# Minibinder design against a DUF2442 domain-containing protein

The target was a DUF2442 domain-containing protein from Gammaproteobacteria, and the sequence used may represent one domain of it.

Target sequence: MPRVTAVEALSNYLLLVHFDNARQRKYDLKPLLAKPLFAELKNPRIFRQVSVEPGGYAVSWETGADISEYELWRNGVEVYP

Starting minibinder (89 residues): MTRRERRRARERLIELMREAIVAAERGATIPERRRLERRIQDVARDDPVLDLLAALFVGPWGLVDPGDEAELAVVLRQMRAVLRALERA

Here is the predicted structure of the unmutated complex.
């Protein structure tokens, strides 16, 4: 599995995710916002505070929500240069 | 990774996955789940096959809302299938 090296919060609840294979994918968080685990991320100030977990296994928020590299890779949309 | 290191990693991964399934069945807290997920990913990281199996195991579990028993039941079936594959390897 590609590891996450960087993450950037974009508008409209999109994440731009950089992987250690030099690929980038945009991940749409909107479907997850209906789930209680992710509901606090509707607040844009909280959403923007995303960080990469040590080792690149996931991105996470201080709320306790995280999204694994598997989910970000499998359900992200490739960004071409 | 040497053959010996891979065998040791596989054995640790099996133990951790068994622990994670028990925790998931009893309704692990979010901090407990995250700790187990990170340990599983760490043990598997240096072998491509173990790494993929770890990802298939922890990825779906990480999205389950605490207390959603229907969602958990679906995810547990996959978690158990991954563990069975490791035990037979």
């Amino acid at each position: 599995m590609p590891r996450v090296t960087a993450v950037e919060a974009l508008s409209n609840y999109l994440l731009l995710v950089h992987f250690d294979n030099a690929r980038q994918r945009k991940y749409d968080l909107k479907p997850l916002l209906a789930k209680p685990l992710f509901a606090e991320l509707k607040n844009p100030r909280i959403f923007r505070q995303v960080s990469v977990e040590p080792g690149g296994y996931a991105v996470s928020w201080e709320t306790g929500a995280d999204i694994s590299e598997y989910e970000l890779w499998r359900n992200g949309v490739e960004v071409y240069p | 990774m040497t053959r010996r290191e891979r065998r040791r990693a596989r054995e640790r991964l099996i133990e951790l996955m068994r622990e994670a399934i028990v925790a998931a069945e009893r309704g692990a807290t979010i901090p407990e789940r995250r700790r187990l997920e990170r340990r599983i990913q760490d043990v598997a990281r240096d072998d491509p096959v173990l790494d993929l199996l770890a990802a298939l195991f922890v990825g779906p579990w990480g999205l389950v809302d605490p207390g959603d028993e229907a969602e958990l039941a679906v995810v547990l079936r996959q978690m158990r299938a991954v563990l069975r594959a490791l035990e037979r390897a």

The target site combined a patch around K35, P36, L37 and F38, an acidic stretch around D66, the aromatic residues Y57 and Y70, and the N-terminal M1 and R3. The binder faced it with helices 2 and 3, the following loop and helix 4.

Each candidate carried substitutions in the baseline, meaning the best binder so far. All structures, and all gains, losses and neutral effects described here, were computed rather than measured.

## 1. D51→S and D65→E

Together, D51→S and D65→E were predicted to be strongly deleterious. Binder D51, in helix 3, had formed a salt bridge with target R3 and a hydrogen bond to the target M1 backbone. Binder D65, in the loop, had paired with target K35 and hydrogen-bonded to the target L37 backbone. The candidate had no reliable pose. Serine removes one charge and glutamate displaces the other, so either could have contributed.

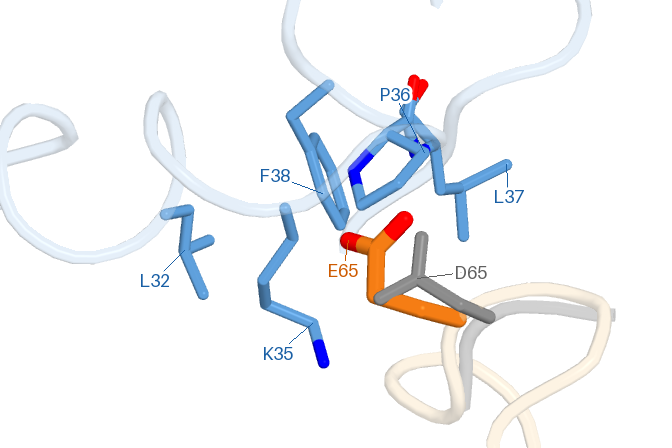
D65→E overlaid on the earlier pose, with the old side chain gray, the new one orange, and target residues including K35, P36 and L37 blue. Only one of the repeated predictions is pictured each time, with dashes for its possible hydrogen bonds; the description keeps to bonds found in a majority of the models.

## 2. R34→G and Q41→M

The helix 2 substitutions R34→G and Q41→M had a strongly deleterious predicted effect. Binder R34 had formed salt bridges with target E53 and D66, while binder Q41 had hydrogen-bonded to target E69 and the Y57 backbone. Neither replacement side chain can supply those interactions, and glycine may also weaken the helix. No convincing complex emerged.

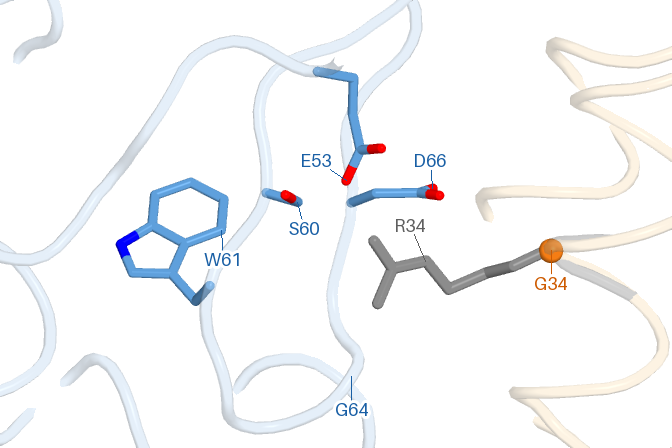
R34→G overlaid on the earlier pose, near target E53, G64 and D66.

## 3. R38→E

R38→E, also in helix 2, was predicted to be highly deleterious. Binder R38 had rested against target Y57, and with glutamate the binder could not be placed with confidence. The charge reversal may have caused repulsion from the nearby target E53 and D66.

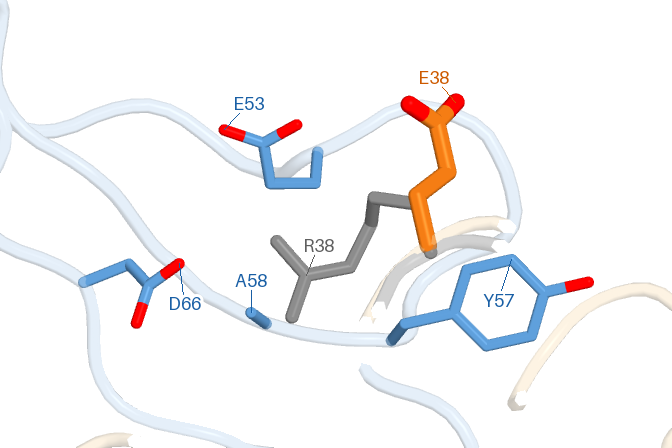
R38→E overlaid on the earlier pose, near target E53, Y57 and D66.

## 4. G59→A

G59→A in helix 3 came out neutral in the prediction and was not kept. Binder G59 had only grazed target S68 and Y70. The added methyl group packed against target Y70, but binder A55 lost its contact with target M1, perhaps offsetting the gain.

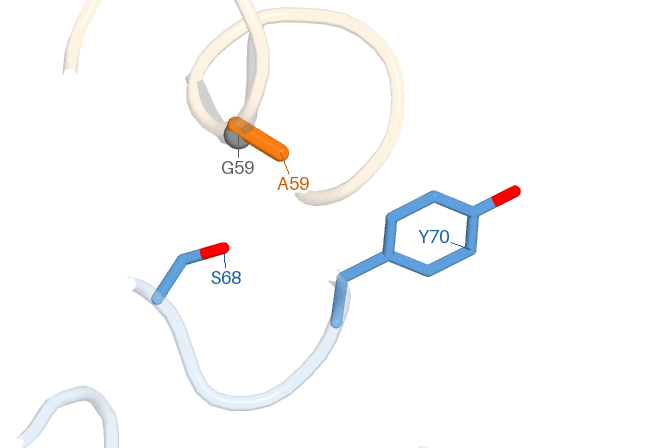
G59→A beside target S68 and Y70.

## 5. R45→S

A strongly deleterious effect was predicted for R45→S in helix 2. Binder R45 had hydrogen-bonded to target Y57, which the short serine scarcely reached. Farther away, binder I30 lost its packing against target L37 and G64, and the binder L63 backbone lost its hydrogen bond to target K35. This suggested that the long side chain helped to position the binder as a whole.

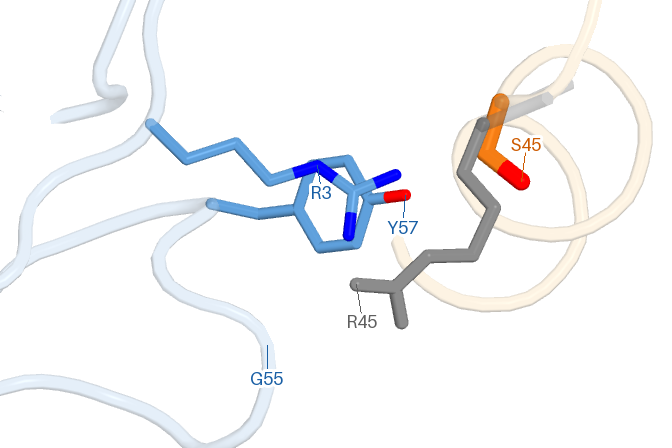
R45→S beside target R3 and Y57.

## 6. I30→K and D51→N

The combination of I30→K and D51→N was predicted to be neutral, leaving the baseline unchanged. In helix 2, binder K30 retained contact with target L37 and formed a salt bridge with target D66, while binder R34 lost its own bridge to that residue. Binder N51 gave up the pairing with target R3, but kept the hydrogen bond to the target M1 backbone and added one to target Y70. These exchanges may have balanced out.

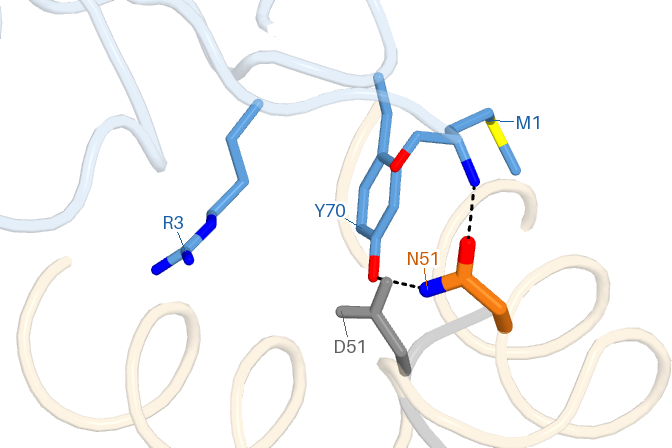
D51→N beside target M1, R3 and Y70.

## 7. L56→M

L56→M in helix 3 was predicted to be beneficial and became the baseline. Both side chains packed against target Y70, but flexible, sulfur-containing methionine may fit the ring better. Binder R34 gained a hydrogen bond to the target G64 backbone, and binder D51 no longer lay close to the like-charged target E69. Binder Q41 and D42 lost hydrogen bonds to target E69 and Y57, respectively, so those bonds appeared dispensable.

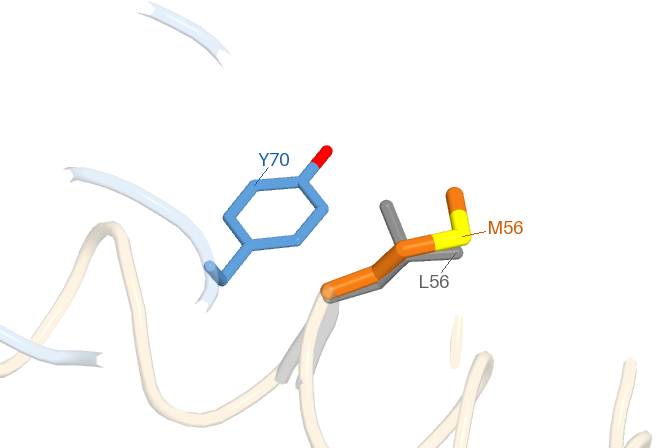
L56→M beside target Y70.

## 8. D42→L and G62→Q

Combining D42→L with G62→Q was deleterious in the prediction. In helix 2, binder D42 now had no consistent target contact, and leucine only brushed target Y57. In helix 3, glutamine packed against target D66, I67 and S68, where glycine had made little contact. Crowding or burial of the polar amide could have been costly, although the leucine's effect was not separated.

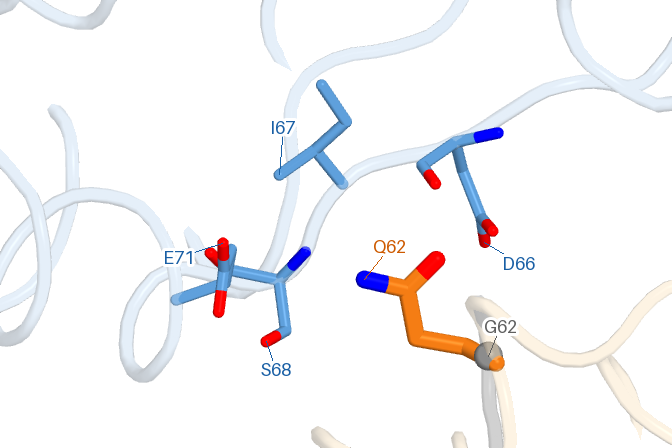
G62→Q beside target D66, I67 and S68.

## 9. L63→Y

The prediction for L63→Y, at the end of helix 3, was strongly deleterious. Binder L63 had packed against target F38 and E71, with its backbone hydrogen-bonded to target K35. The tyrosine candidate lacked a dependable pose, possibly because the rigid ring and hydroxyl did not fit the space that leucine filled.

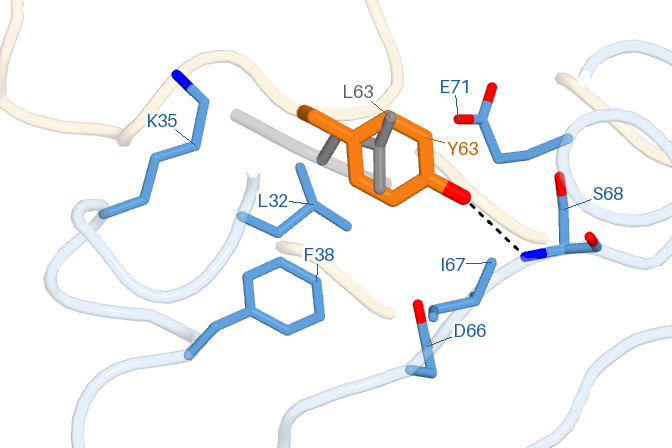
L63→Y among target L32, K35, F38 and E71.

## 10. A55→N and E71→R

A55→N with E71→R was predicted to be markedly deleterious. Binder A55, in helix 3, had packed against target Y70, and binder E71, in helix 4, had formed a salt bridge with target K35. The complex could no longer be modelled confidently. Asparagine may have crowded a nonpolar contact, and arginine may have repelled the lysine.

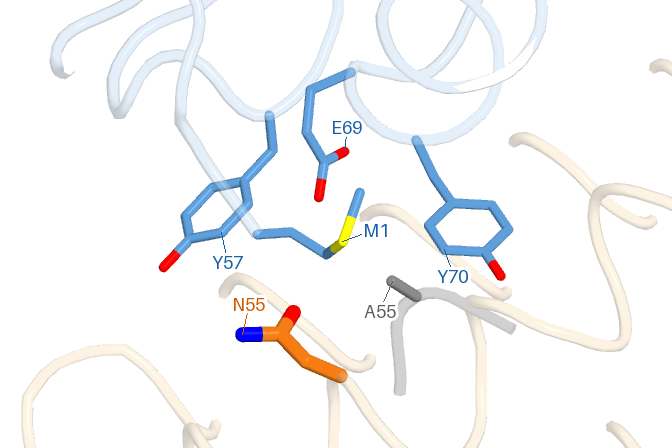
A55→N beside target M1, Y57, E69 and Y70.

## 11. G59→Y and D65→S

The predicted effect of G59→Y and D65→S was strongly deleterious. Binder Y59 packed against target Y70, which glycine had hardly reached. Binder S65 kept the hydrogen bond to the target L37 backbone but lost the salt bridge with target K35, and the binder L63 backbone also let go of that lysine. Added bulk, lost charge or both could have been responsible.

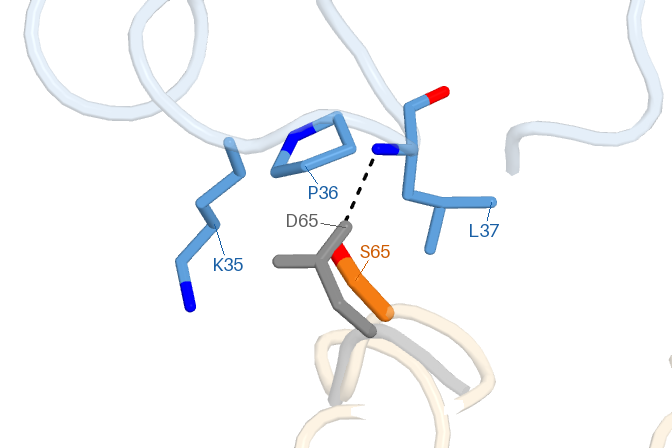
D65→S beside target K35, P36 and L37.

## 12. G59→N

G59→N was predicted to be highly deleterious. Unlike glycine, binder N59 hydrogen-bonded to target S68 and packed against target Y70 and E71, and helix 2 gained hydrogen bonds too. However, binder L63 lost contact with target E71, and binder D65 lost its salt bridge with target K35. Given the neutral result for alanine, a larger side chain here probably displaced more valuable contacts.

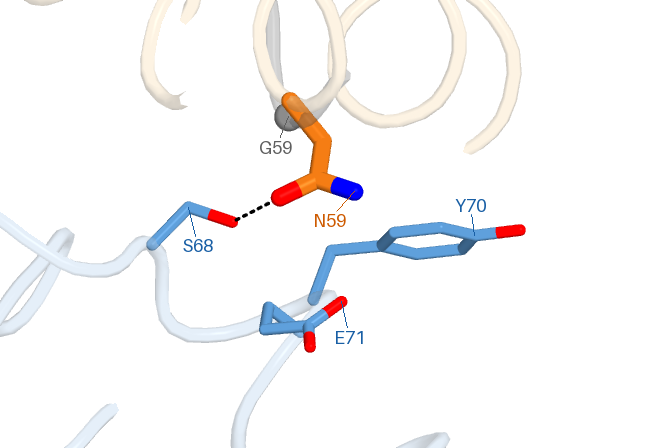
G59→N beside target S68, Y70 and E71.

## 13. D51→S

On its own, D51→S had a deleterious predicted effect. Serine lost both the salt bridge with target R3 and the hydrogen bond to the target M1 backbone, probably because it is short and uncharged. The penalty was milder than in candidate 1, hinting that D65→E had contributed there, although the baselines differed.

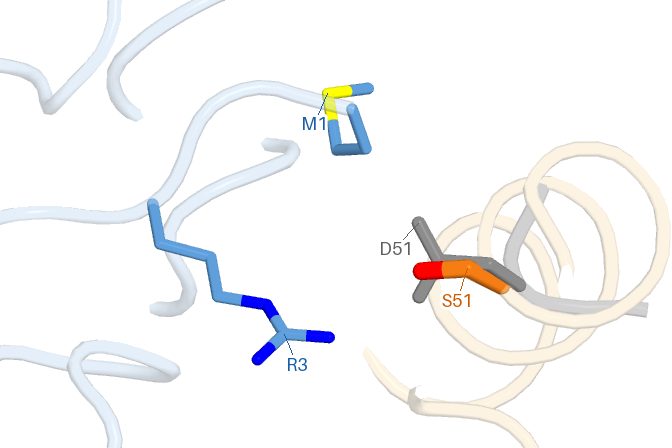
D51→S beside target M1 and R3.

## 14. E71→I

E71→I was predicted to be strongly deleterious. Isoleucine could not replace the salt bridge from binder E71 to target K35, and no trustworthy pose was found. This single substitution pointed to the helix 4 carboxylate as an important anchor.

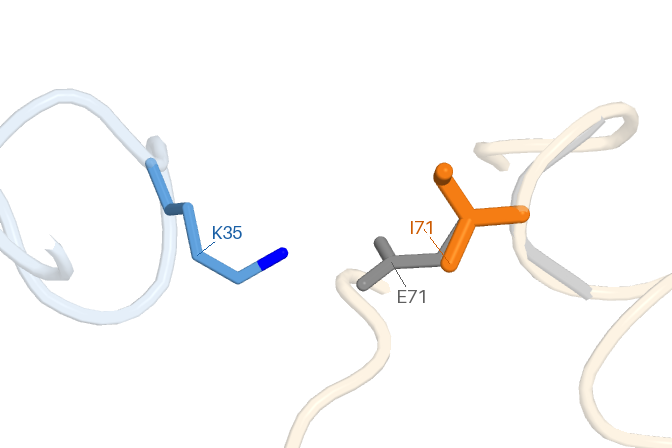
E71→I overlaid on the earlier pose, near target K35.

## 15. R34→N and D65→G

For R34→N with D65→G, the prediction was severely deleterious. Binder R34 had paired with target D66, and binder D65 with target K35. Both replacements were uncharged, and glycine probably loosened the loop as well. The binder's placement became uncertain, and the two effects could not be separated.

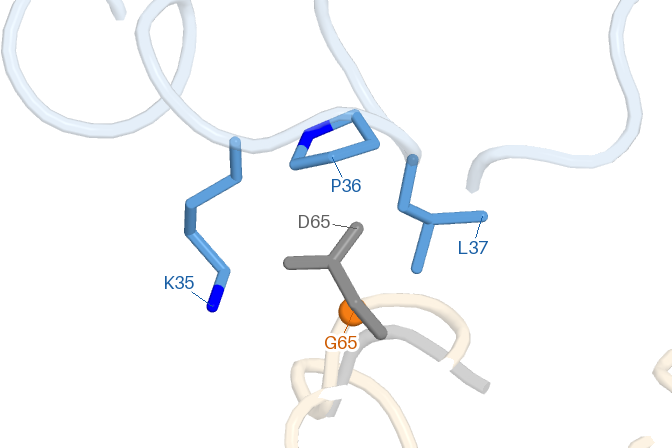
D65→G overlaid on the earlier pose, near target K35, P36 and L37.

## 16. D51→Q and L63→V

D51→Q and L63→V were jointly predicted to be strongly deleterious, and the candidate had no well-defined pose. Glutamine lacks the charge with which binder D51 had held target R3. Valine is shorter than leucine and less suited to a helix, so it may have fallen short of target F38. Either change could have mattered.

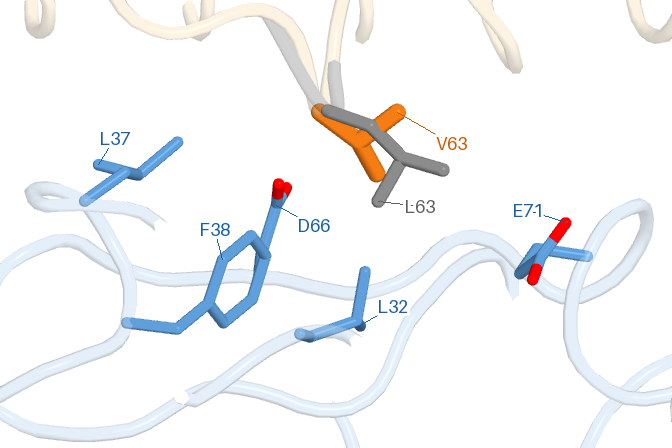
L63→V overlaid on the earlier pose, near target L32, L37, F38 and E71.

## 17. D51→F and D65→Q

A deleterious effect was predicted for D51→F with D65→Q. Binder F51 packed against target M1, R3, Y57 and E69 in place of the aspartate's polar bonds. Binder Q65 kept the hydrogen bond to the target L37 backbone but lost the salt bridge with target K35. The broader packing apparently did not make up for the lost polar interactions.

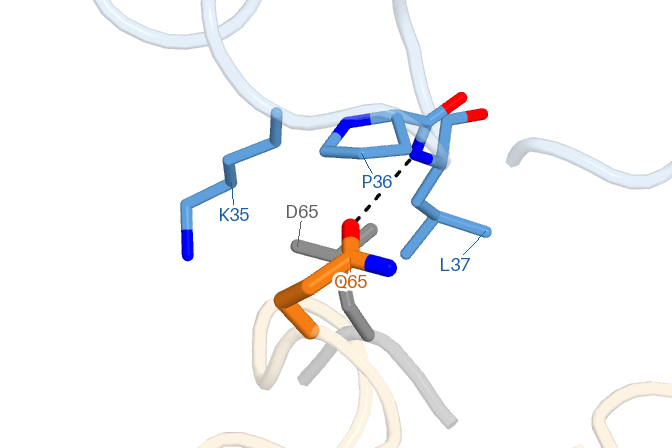
D65→Q beside target K35, P36 and L37.

## 18. R34→W

R34→W was strongly deleterious according to the prediction. Binder R34 had paired with target D66 and hydrogen-bonded to the target G64 backbone. With tryptophan, no confident arrangement emerged. A bulky, uncharged ring was probably a poor match for this acidic surface.

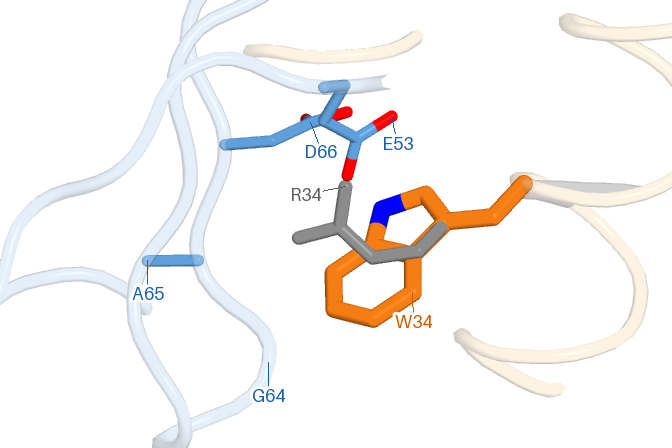
R34→W overlaid on the earlier pose, near target E53, G64 and D66.

## 19. R34→K and A70→E

R34→K with A70→E was predicted to be beneficial, and both were carried forward. Binder K34 preserved the salt bridge with target D66 but not the hydrogen bond to the target G64 backbone. Binder position 70, in helix 4, made no lasting target contact as either alanine or glutamate. The contacts did not explain the gain, and neither substitution was tested alone.

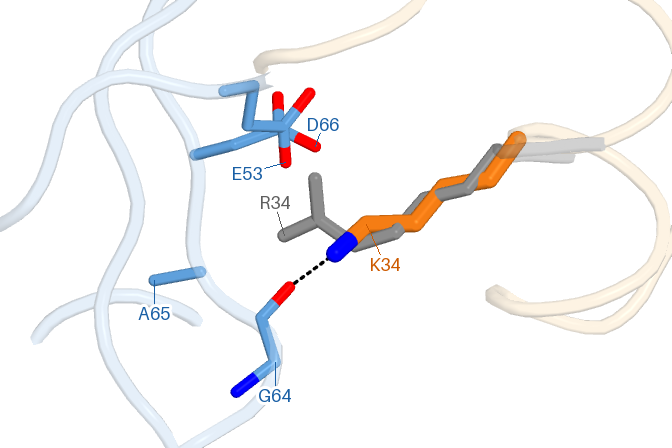
R34→K beside target E53, G64 and D66.

## Final design

The best design was candidate 19, carrying R34→K, L56→M and A70→E. It was predicted to be a large improvement on the starting binder, with a confidently modelled interface.

Final sequence: MTRRERRRARERLIELMREAIVAAERGATIPERKRLERRIQDVARDDPVLDLLAAMFVGPWGLVDPGDEEELAVVLRQMRAVLRALERA

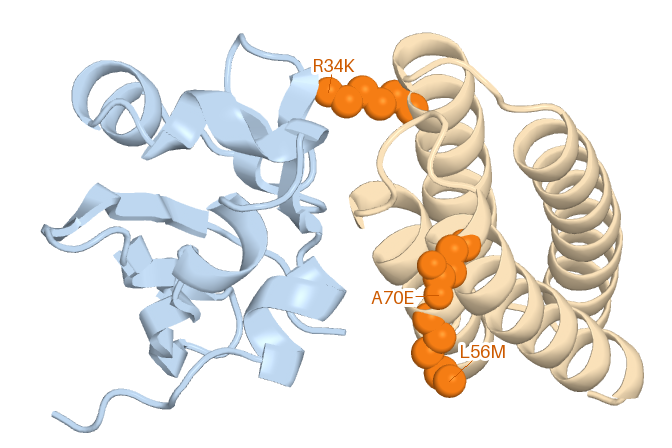
The final complex, with the target pale blue, the binder pale orange and the side chains that differ from the start shown as orange spheres.

## What the target wants from a binder

The predictions favored complementary charges across the site: binder D65 and E71 for target K35, lysine or arginine at binder position 34 for target D66, and binder D51 for target R3 and the M1 backbone. Evidence for D65 came only from paired substitutions, and asparagine at binder position 51 was tolerated alongside I30→K.

They also favored moderately sized nonpolar side chains in helix 3, with binder L63 against target F38, and binder A55, M56 and P60 against target Y70. Glycine or alanine suited binder position 59. Arginine was preferred over the replacements tried at binder positions 38 and 45, although neither held a steady contact in the final model.

The predictions argued against removing the anchoring charges, placing an acid at binder position 38, enlarging position 59 beyond alanine, or putting tryptophan at 34 or tyrosine at 63. Extra contacts were no advantage when they came at the expense of the salt bridges to target K35.